Mutating a minibinder against a Bacillaceae DUF2529 protein

The starting design was a helical minibinder of 76 residues, modelled against a DUF2529 domain-containing protein from Bacillaceae.

Starting design: MSEAEKRERREQAKQALEVIYESGLTRAELRERLLNASDDVLRRFGIDPRDRGEPEGFRALGMPDPEFHRALIAER

Target: MFKIFSTQLNGYFTRISQNEEANIEDSARLLAQAMIGDGTIYLHGTKEMEGVVCEALYGAEPLKNAKRLFEGEAKANVTSADRVLLISRSSTDEEIISLAKNFQEEGNFIVGISALQEGEQSLEQFTDVHIDTKLLKALIPDDDGSRYGFPSLMIALFAYHNLKFTIDEIMNEYE

This is the structural model for those sequences.
């Protein structure tokens, strides 16, 4: 069990490192421009993706210029100097899609992090760049042919850390 | 938004950042350029000249518009 989980999880980290590098770079460039102008990177994660927001705001190495998109029910006023980062487990999350559509209509730049999933609407359709976390199936087979172990937050955090390292690398060029 | 429109927006934003990078200017030097920019340059891009030295004015350096950054860098 532990060995299966670790092997499968490392497989996702490898695929993201190999297949999402361009999307992570494009995302980092969009977000870094807010930092050049002392703008804000507004963060919102649905359900367990709040853990990514917590890492960005309260982790050992916080994301500079980051704030929550919501304070209570009050949504921040996002300007052209700001950027939005939206995180969900699945790209079909209706709340995150609704937010992305509204920001797109306002002309704001939006980065999305989620596992791409087919549906009527998908987050990547309403973002400027999207990072695919890829997890659509539980990692560990069970005795009855079902599966369990769905570490969406662990994988999203891996994508987030690569994004942050890339942002920091970019910002060093302007120091 | 179509895939073509998304690509164009992303390319414009990337170009704005590349204009700054290719200038060789640091953030501090960009702030100095904003402080010294003419009122005409600022107004052309919708920036109130009264904001030039204020925190709100410095947020203009985050604009995803390469033409703004070219104008700012060329200003003397």
């Amino acid at each position: 069990m532990f060995k299966i989980f670790s092997t499968q999880l490392n497989g996702y980290f490898t695929r993201i490192s190999q297949n999402e590098e361009a999307n992570i770079e494009d995302s980092a460039r969009l977000l870094a421009q807010a930092m050049i102008g002392d703008g804000t990177i507004y963060l919102h994660g649905t359900k367990e993706m709040e853990g990514v927001v917590c890492e960005a705001l309260y982790g050992a190495e916080p994301l500079k210029n980051a704030k929550r998109l919501f304070e209570g029910e009050a949504k921040a006023n996002v300007t052209s100097a700001d950027r939005v980062l939206l995180i969900s487990r699945s790209s079909t999350d209706e709340e995150i899609i609704s937010l992305a559509k509204n920001f797109q209509e306002e002309g704001n730049f939006i980065v999305g992090i989620s596992a791409l999933q087919e549906g009527e609407q998908s987050l990547e359709q309403f973002t400027d760049v999207h990072i695919d976390t890829k997890l659509l199936k539980a990692l560990i087979p069970d005795d009855d042919g079902s599966r369990y172990g769905f570490p969406s937050l662990m994988i999203a955090l891996f994508a987030y850390h690569n994004l942050k390292f890339t942002i920091d690398e970019i910002m060093n060029e302007y120091e | 938004m179509s895939e073509a429109e998304k690509r164009e927006r992303r390319e414009q934003a990337k170009q704005a950042l590349e204009v700054i990078y290719e200038s060789g200017l640091t953030r501090a030097e960009l702030r100095e350029r904003l402080l010294n920019a003419s009122d005409d340059v600022l107004r052309r891009f919708g920036i109130d000249p009264r904001d030039r030295g204020e925190p709100e004015g410095f947020r203009a350096l985050g604009m995803p518009d390469p033409e703004f950054h070219r104008a700012l860098i060329a200003e003397r």

The binder's first helix lay across the target, with Lys6, Arg9 and Arg10 hydrogen bonding to target backbone and Leu17, Ile20 and Tyr21 gathered around target Tyr174. Its second and fourth helices met the target around Ile36, Gly37 and Asp38. All structures and binding outcomes here came from computation, not measurement. Each step mutated the baseline, meaning the best design so far.

The variant with p.Ile20Val and p.Arg27Lys had a predicted affinity similar to the baseline's and was not kept. Valine still touched target Tyr174, while lysine preserved arginine's hydrogen bond to the backbone of target Met35 and its salt bridge to Asp38. These conservative replacements apparently did much the same work.

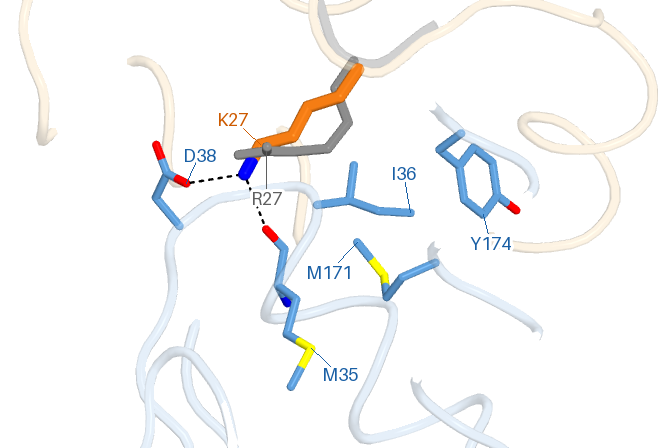
Binder p.Arg27Lys, with the old side chain gray, the new one orange, and target residues including Met35, Asp38 and Tyr174 blue. Here and below, any dashes link polar atoms that lie close in one sampled model; the description keeps to bonds found in a majority of the models.

Relative to the baseline, p.Ala13Met with p.Arg59Ser made a poorer predicted binder. Ala13 had rested against target Phe109, and Arg59 had bonded to target Thr79 and Asp82. The variant could not be placed reliably, leaving the cause open.

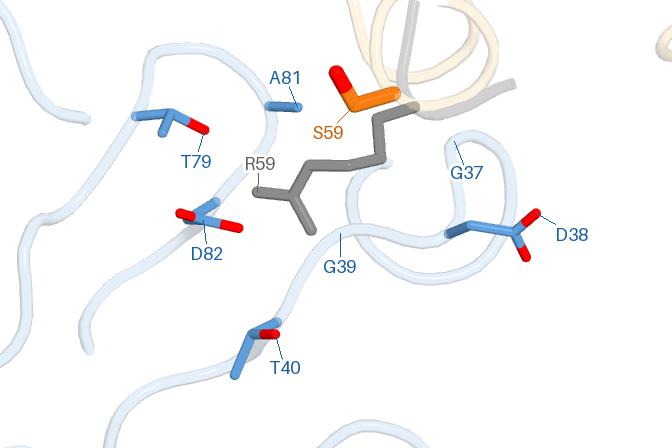
Binder p.Arg59Ser near target Gly37, Thr79 and Asp82.

Introducing p.Ala13Val and p.Arg59Gln improved the modelled affinity, and both were carried forward. Valine reached beyond target Phe109 to Arg29, Leu30 and Gln33. Glutamine gave up the salt bridge to target Asp82 but kept a backbone bond to Gly37 and touched Ala81. Fuller packing by the branched valine was a plausible cause, although neither mutation was tested alone.

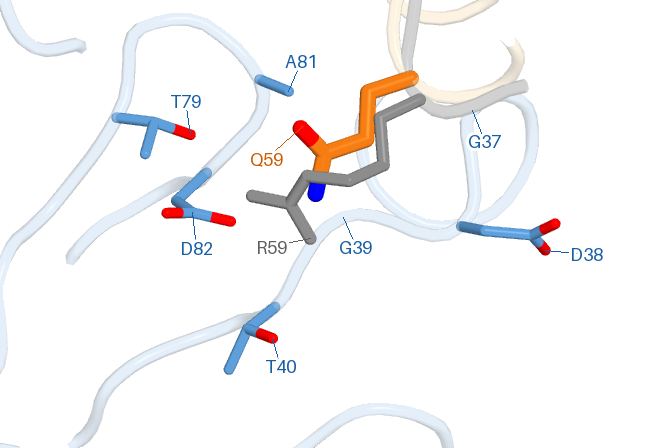
Binder p.Arg59Gln near target Gly37, Ala81 and Asp82.

Against this new baseline, p.Lys6Leu with p.Phe58Val gave far weaker predicted binding. Lys6 had donated hydrogen bonds to the backbone of target Glu124, Gln125 and Thr127, which leucine's side chain cannot do, and Leu6 only grazed the surface. Val58 touched target Gly37 more closely than phenylalanine had, making the lost lysine bonds the likelier problem.

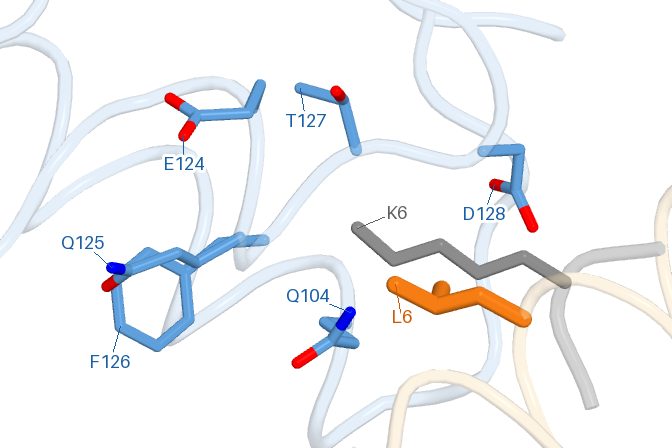
Binder p.Lys6Leu near target Glu124, Gln125 and Thr127.

The variant with p.Met1Arg and p.Lys6Leu had lower computed affinity than the baseline. Where Met1 had simply touched target Gln104, arginine added a bond to its backbone and a salt bridge to target Asp128. Leu6 also lay against Asp128, but these additions apparently did not replace lysine's hydrogen bonds.

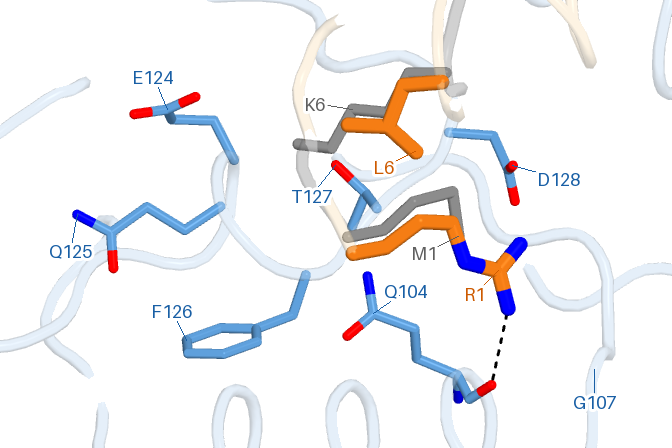
Binder p.Met1Arg and p.Lys6Leu near target Gln104, Thr127 and Asp128.

Next, p.Arg9Tyr made a far poorer predicted binder than the baseline. Arg9 had bonded to the backbone of target Gly107 and Asn108, lain against Phe109 and paired with Asp128. No dependable placement emerged for the variant, but tyrosine lacks arginine's charge and multiple hydrogen bond donors, which probably mattered here.

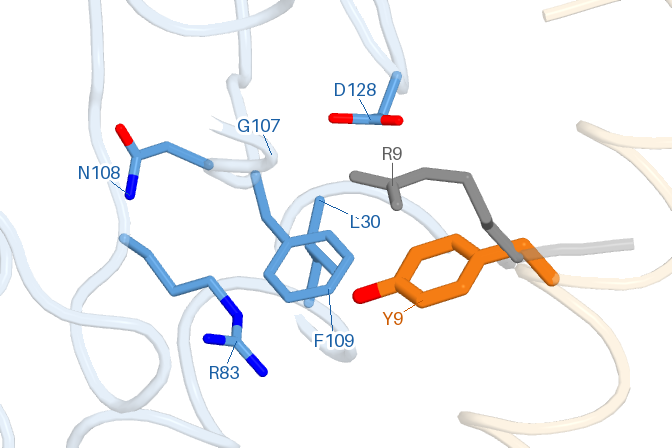
Binder p.Arg9Tyr near target Gly107, Asn108, Phe109 and Asp128.

Introduced into a binder loop, p.Met63Phe compromised the expected affinity. Either residue made the same backbone bond to target Gln33, so local contacts did not explain the result. Elsewhere, binder Thr26 and Arg27 lost packing against target Glu175 and Ile36, respectively.

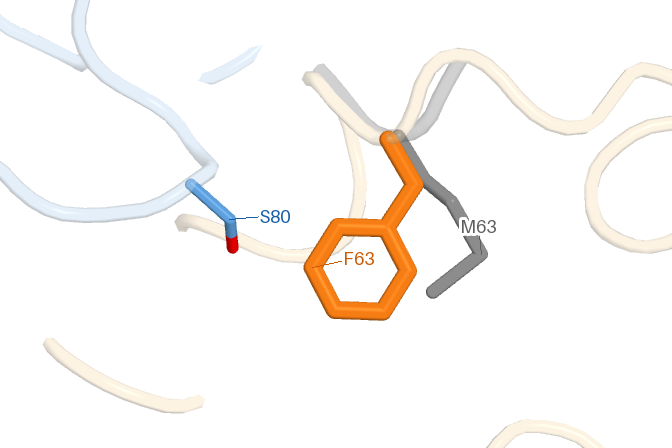
Binder p.Met63Phe near target Ser80.

Compared with the baseline, p.Val13Ala with p.Thr26Ser gave weaker modelled binding. Alanine kept only target Phe109 among valine's partners, and serine scarcely reached target Glu175, where threonine had rested. This fitted a useful role for Val13, though either loss could have contributed.

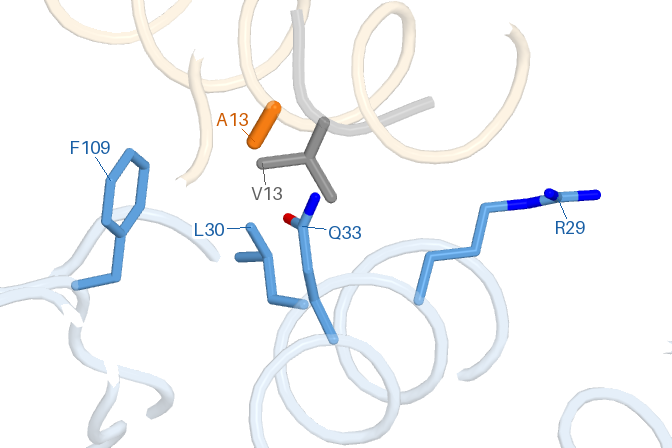
Binder p.Val13Ala near target Arg29, Leu30, Gln33 and Phe109.

For the variant with p.Lys6Trp and p.Arg9Gln, predicted affinity was far lower than the baseline's. Its position on the target was uncertain. Removing two positive side chains that had bonded to target backbone near acidic Glu124 and Asp128 probably unseated the first helix.

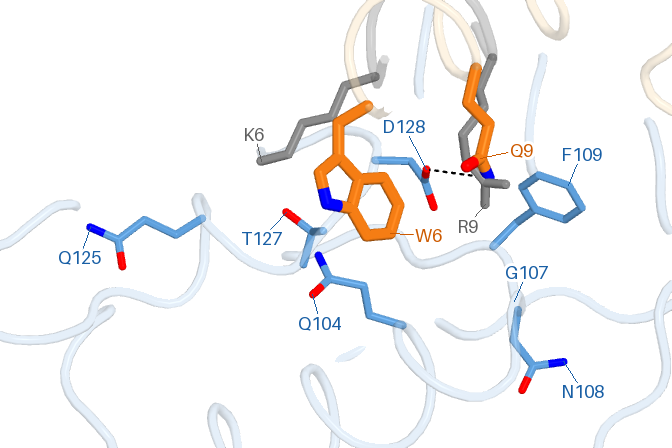
Binder p.Lys6Trp and p.Arg9Gln near target Asn108, Thr127 and Asp128.

Relative to the baseline, p.Lys6Glu with p.Glu18Lys made a much poorer predicted binder, with no trustworthy arrangement to inspect. Glu18 had only brushed target Tyr174. Position 6 was the stronger suspect, since glutamate cannot donate lysine's hydrogen bonds and could repel target Glu124.

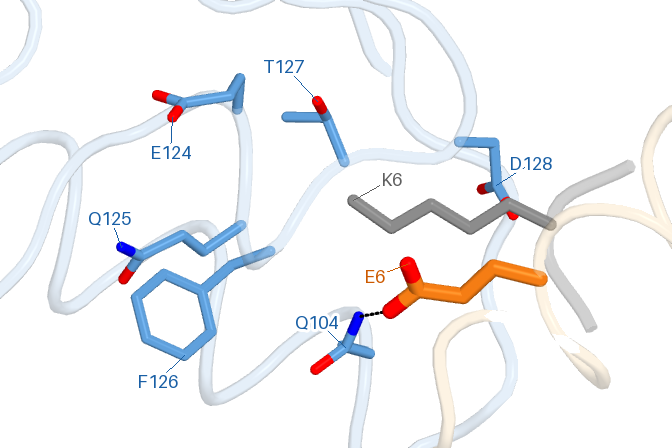
Binder p.Lys6Glu near target Glu124, Thr127 and Asp128.

Introduced together, p.Pro55Lys and p.His69Tyr improved the computed affinity, and both joined the baseline. Position 55 made no lasting target contact before or after, while Tyr69 just reached target Gln33, where histidine had made no steady contact. The contacts explained little, though replacing proline may have steadied the binder's fourth helix.

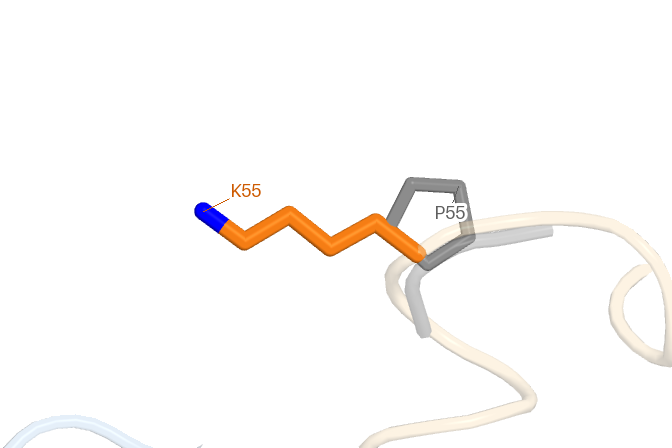
Binder p.Pro55Lys, with no target residue close enough to draw.

Against that baseline, p.Lys14Ser gave stronger predicted binding and was carried forward. Lysine had pressed its positive charge close to target Arg29, whereas the small, neutral serine formed a hydrogen bond with it. Trading repulsion for attraction probably accounted for the gain. Binder Ala16 and Ile20 also gained packing on target Gln33 and Ile36, respectively, although binder Arg27 lost its salt bridge to target Asp38.

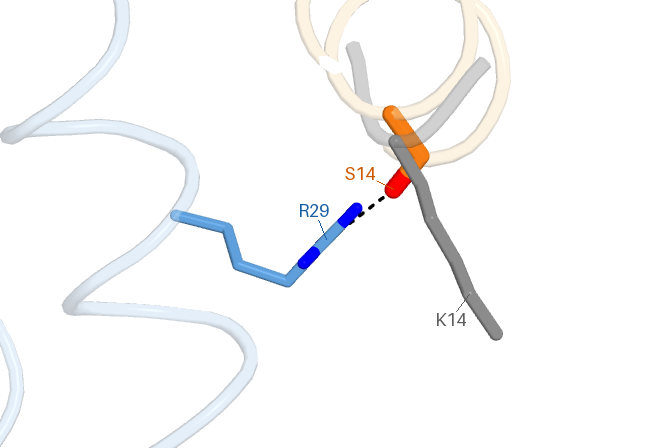
Binder p.Lys14Ser near target Arg29.

The variant with p.Glu18Tyr and p.Arg27Asn had far lower modelled affinity than the updated baseline. Position 18 stayed peripheral. Arg27 had bonded to the backbone of target Met35 and Ile36, packed against Ile36, Met171 and Tyr174, and paired with Glu175. Asparagine kept only the backbone bond to target Tyr174, suggesting it was too short to span this site.

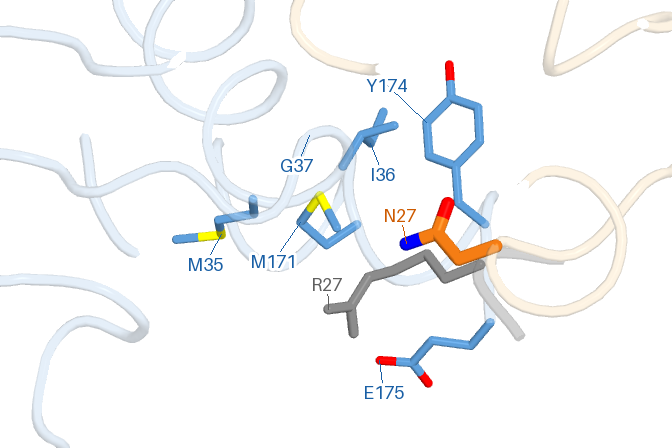
Binder p.Arg27Asn near target Met35, Ile36, Tyr174 and Glu175.

Together, p.Arg10Tyr and p.Val13Trp made a far poorer predicted binder than the baseline. Tyr10 hydrogen bonded to target Asp26 but lost arginine's salt bridge there and its bond to the backbone of target Asp128. Trp13 kept valine's partners, target Leu30 and Phe109, and reached Asp26 and Val129. Its bulk may have shifted the helix, as binder Arg9 and Ser14 also lost hydrogen bonds.

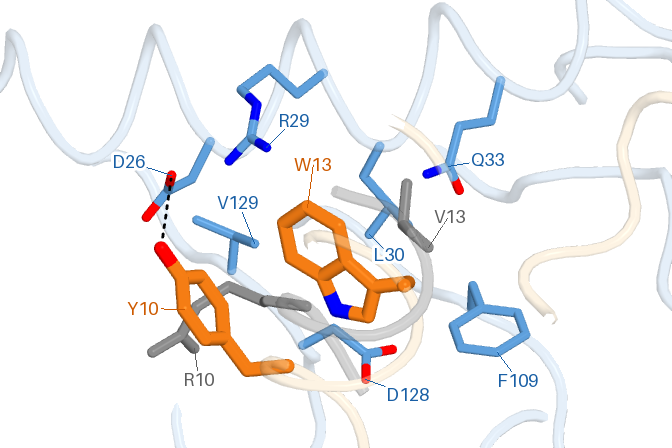
Binder p.Arg10Tyr and p.Val13Trp near target Asp26, Leu30, Phe109 and Asp128.

Introduced into the fourth helix, p.Phe58Arg and p.Leu61Lys severely compromised the expected affinity. The old residues had made backbone-to-backbone bonds with target Asp38 and Gly37. Instead, Arg58 paired with target Asp82 and the Lys61 backbone bonded to target Ser80, suggesting an unfavorable move away from the original loop contacts.

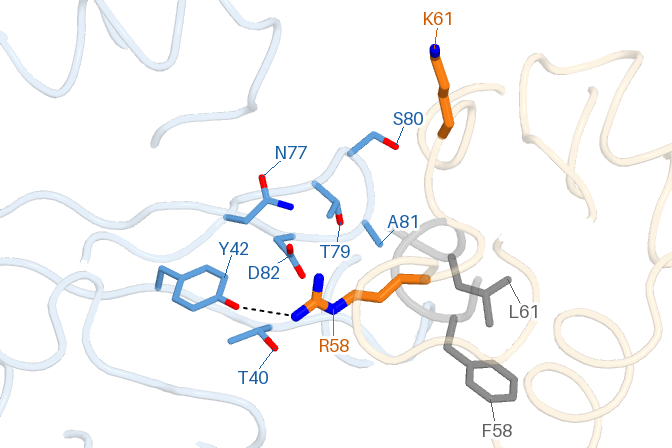
Binder p.Phe58Arg and p.Leu61Lys near target Ser80 and Asp82, with the old binder laid onto the new pose.

Versus the baseline, p.Arg27Pro with p.Gly62His gave far weaker computed binding. Proline still touched target Ile36 and Tyr174 but made none of arginine's polar contacts. Histidine exchanged glycine's backbone bond to target Arg83 for bonds to Gln33, Ser80 and Ala81, which apparently could not compensate.

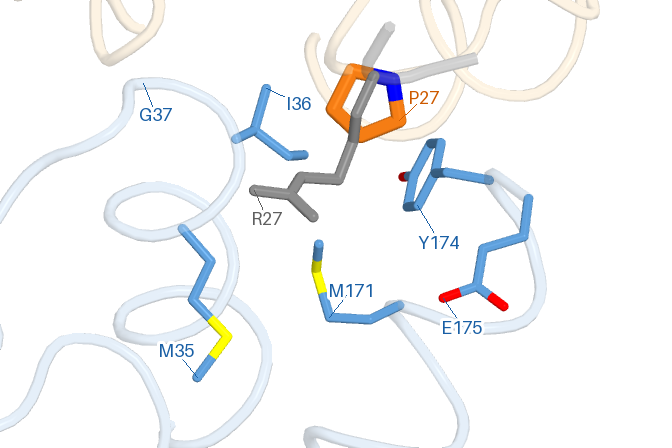
Binder p.Arg27Pro near target Ile36, Tyr174 and Glu175.

The p.Leu30Trp variant had far lower predicted affinity than the baseline. In the second helix, leucine had only skimmed target Ile36, and tryptophan found no steady target partner. Nearby binder Arg27 lost its hold on target Ile36 and Met171 despite regaining the Asp38 salt bridge, so the large ring probably did its harm indirectly.

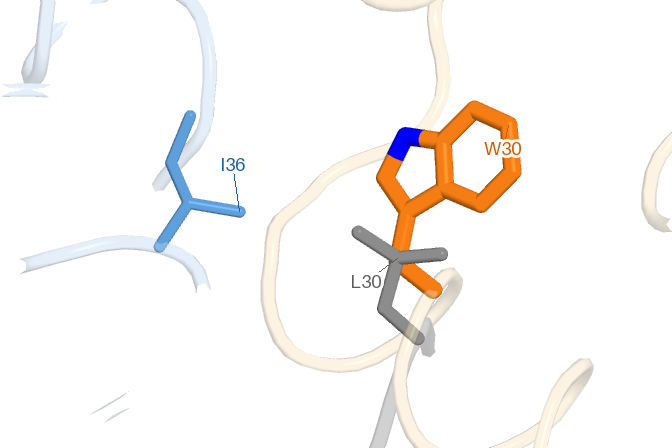
Binder p.Leu30Trp near target Ile36.

The best design combined p.Ala13Val, p.Lys14Ser, p.Pro55Lys, p.Arg59Gln and p.His69Tyr. It was predicted to bind far better than the starting design, with a confidently modelled interface.

Final design: MSEAEKRERREQVSQALEVIYESGLTRAELRERLLNASDDVLRRFGIDPRDRGEKEGFQALGMPDPEFYRALIAER

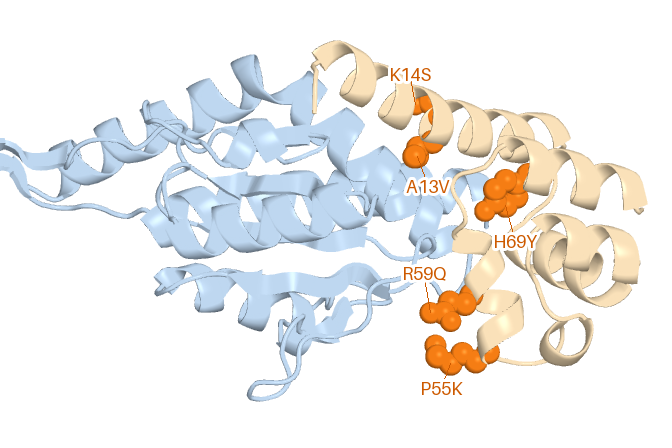
The whole final complex, with the target pale blue, the binder pale orange and the side chains that differ from the start as orange spheres.

The predictions favored long, positive hydrogen bond donors at binder positions 6, 9, 10 and 27, where target backbone lay close to acidic side chains. Of these, only Arg9 was tested alone, and lysine appeared tolerable at 27. They also favored a modest hydrophobic residue at 13, against target Leu30 and Phe109, and a small, neutral polar one at 14, facing target Arg29. Binder Leu17, Ile20 and Tyr21 supplied packing around target Tyr174, while the backbones of Phe58 and Leu61 held target Asp38 and Gly37. Binder Lys55, Gln59 and Tyr69 were favored only as members of pairs. The models argued against positive charge facing target Arg29, aromatic replacements at binder positions 9, 30 and 63, and trading established bonds to target backbone for new contacts elsewhere.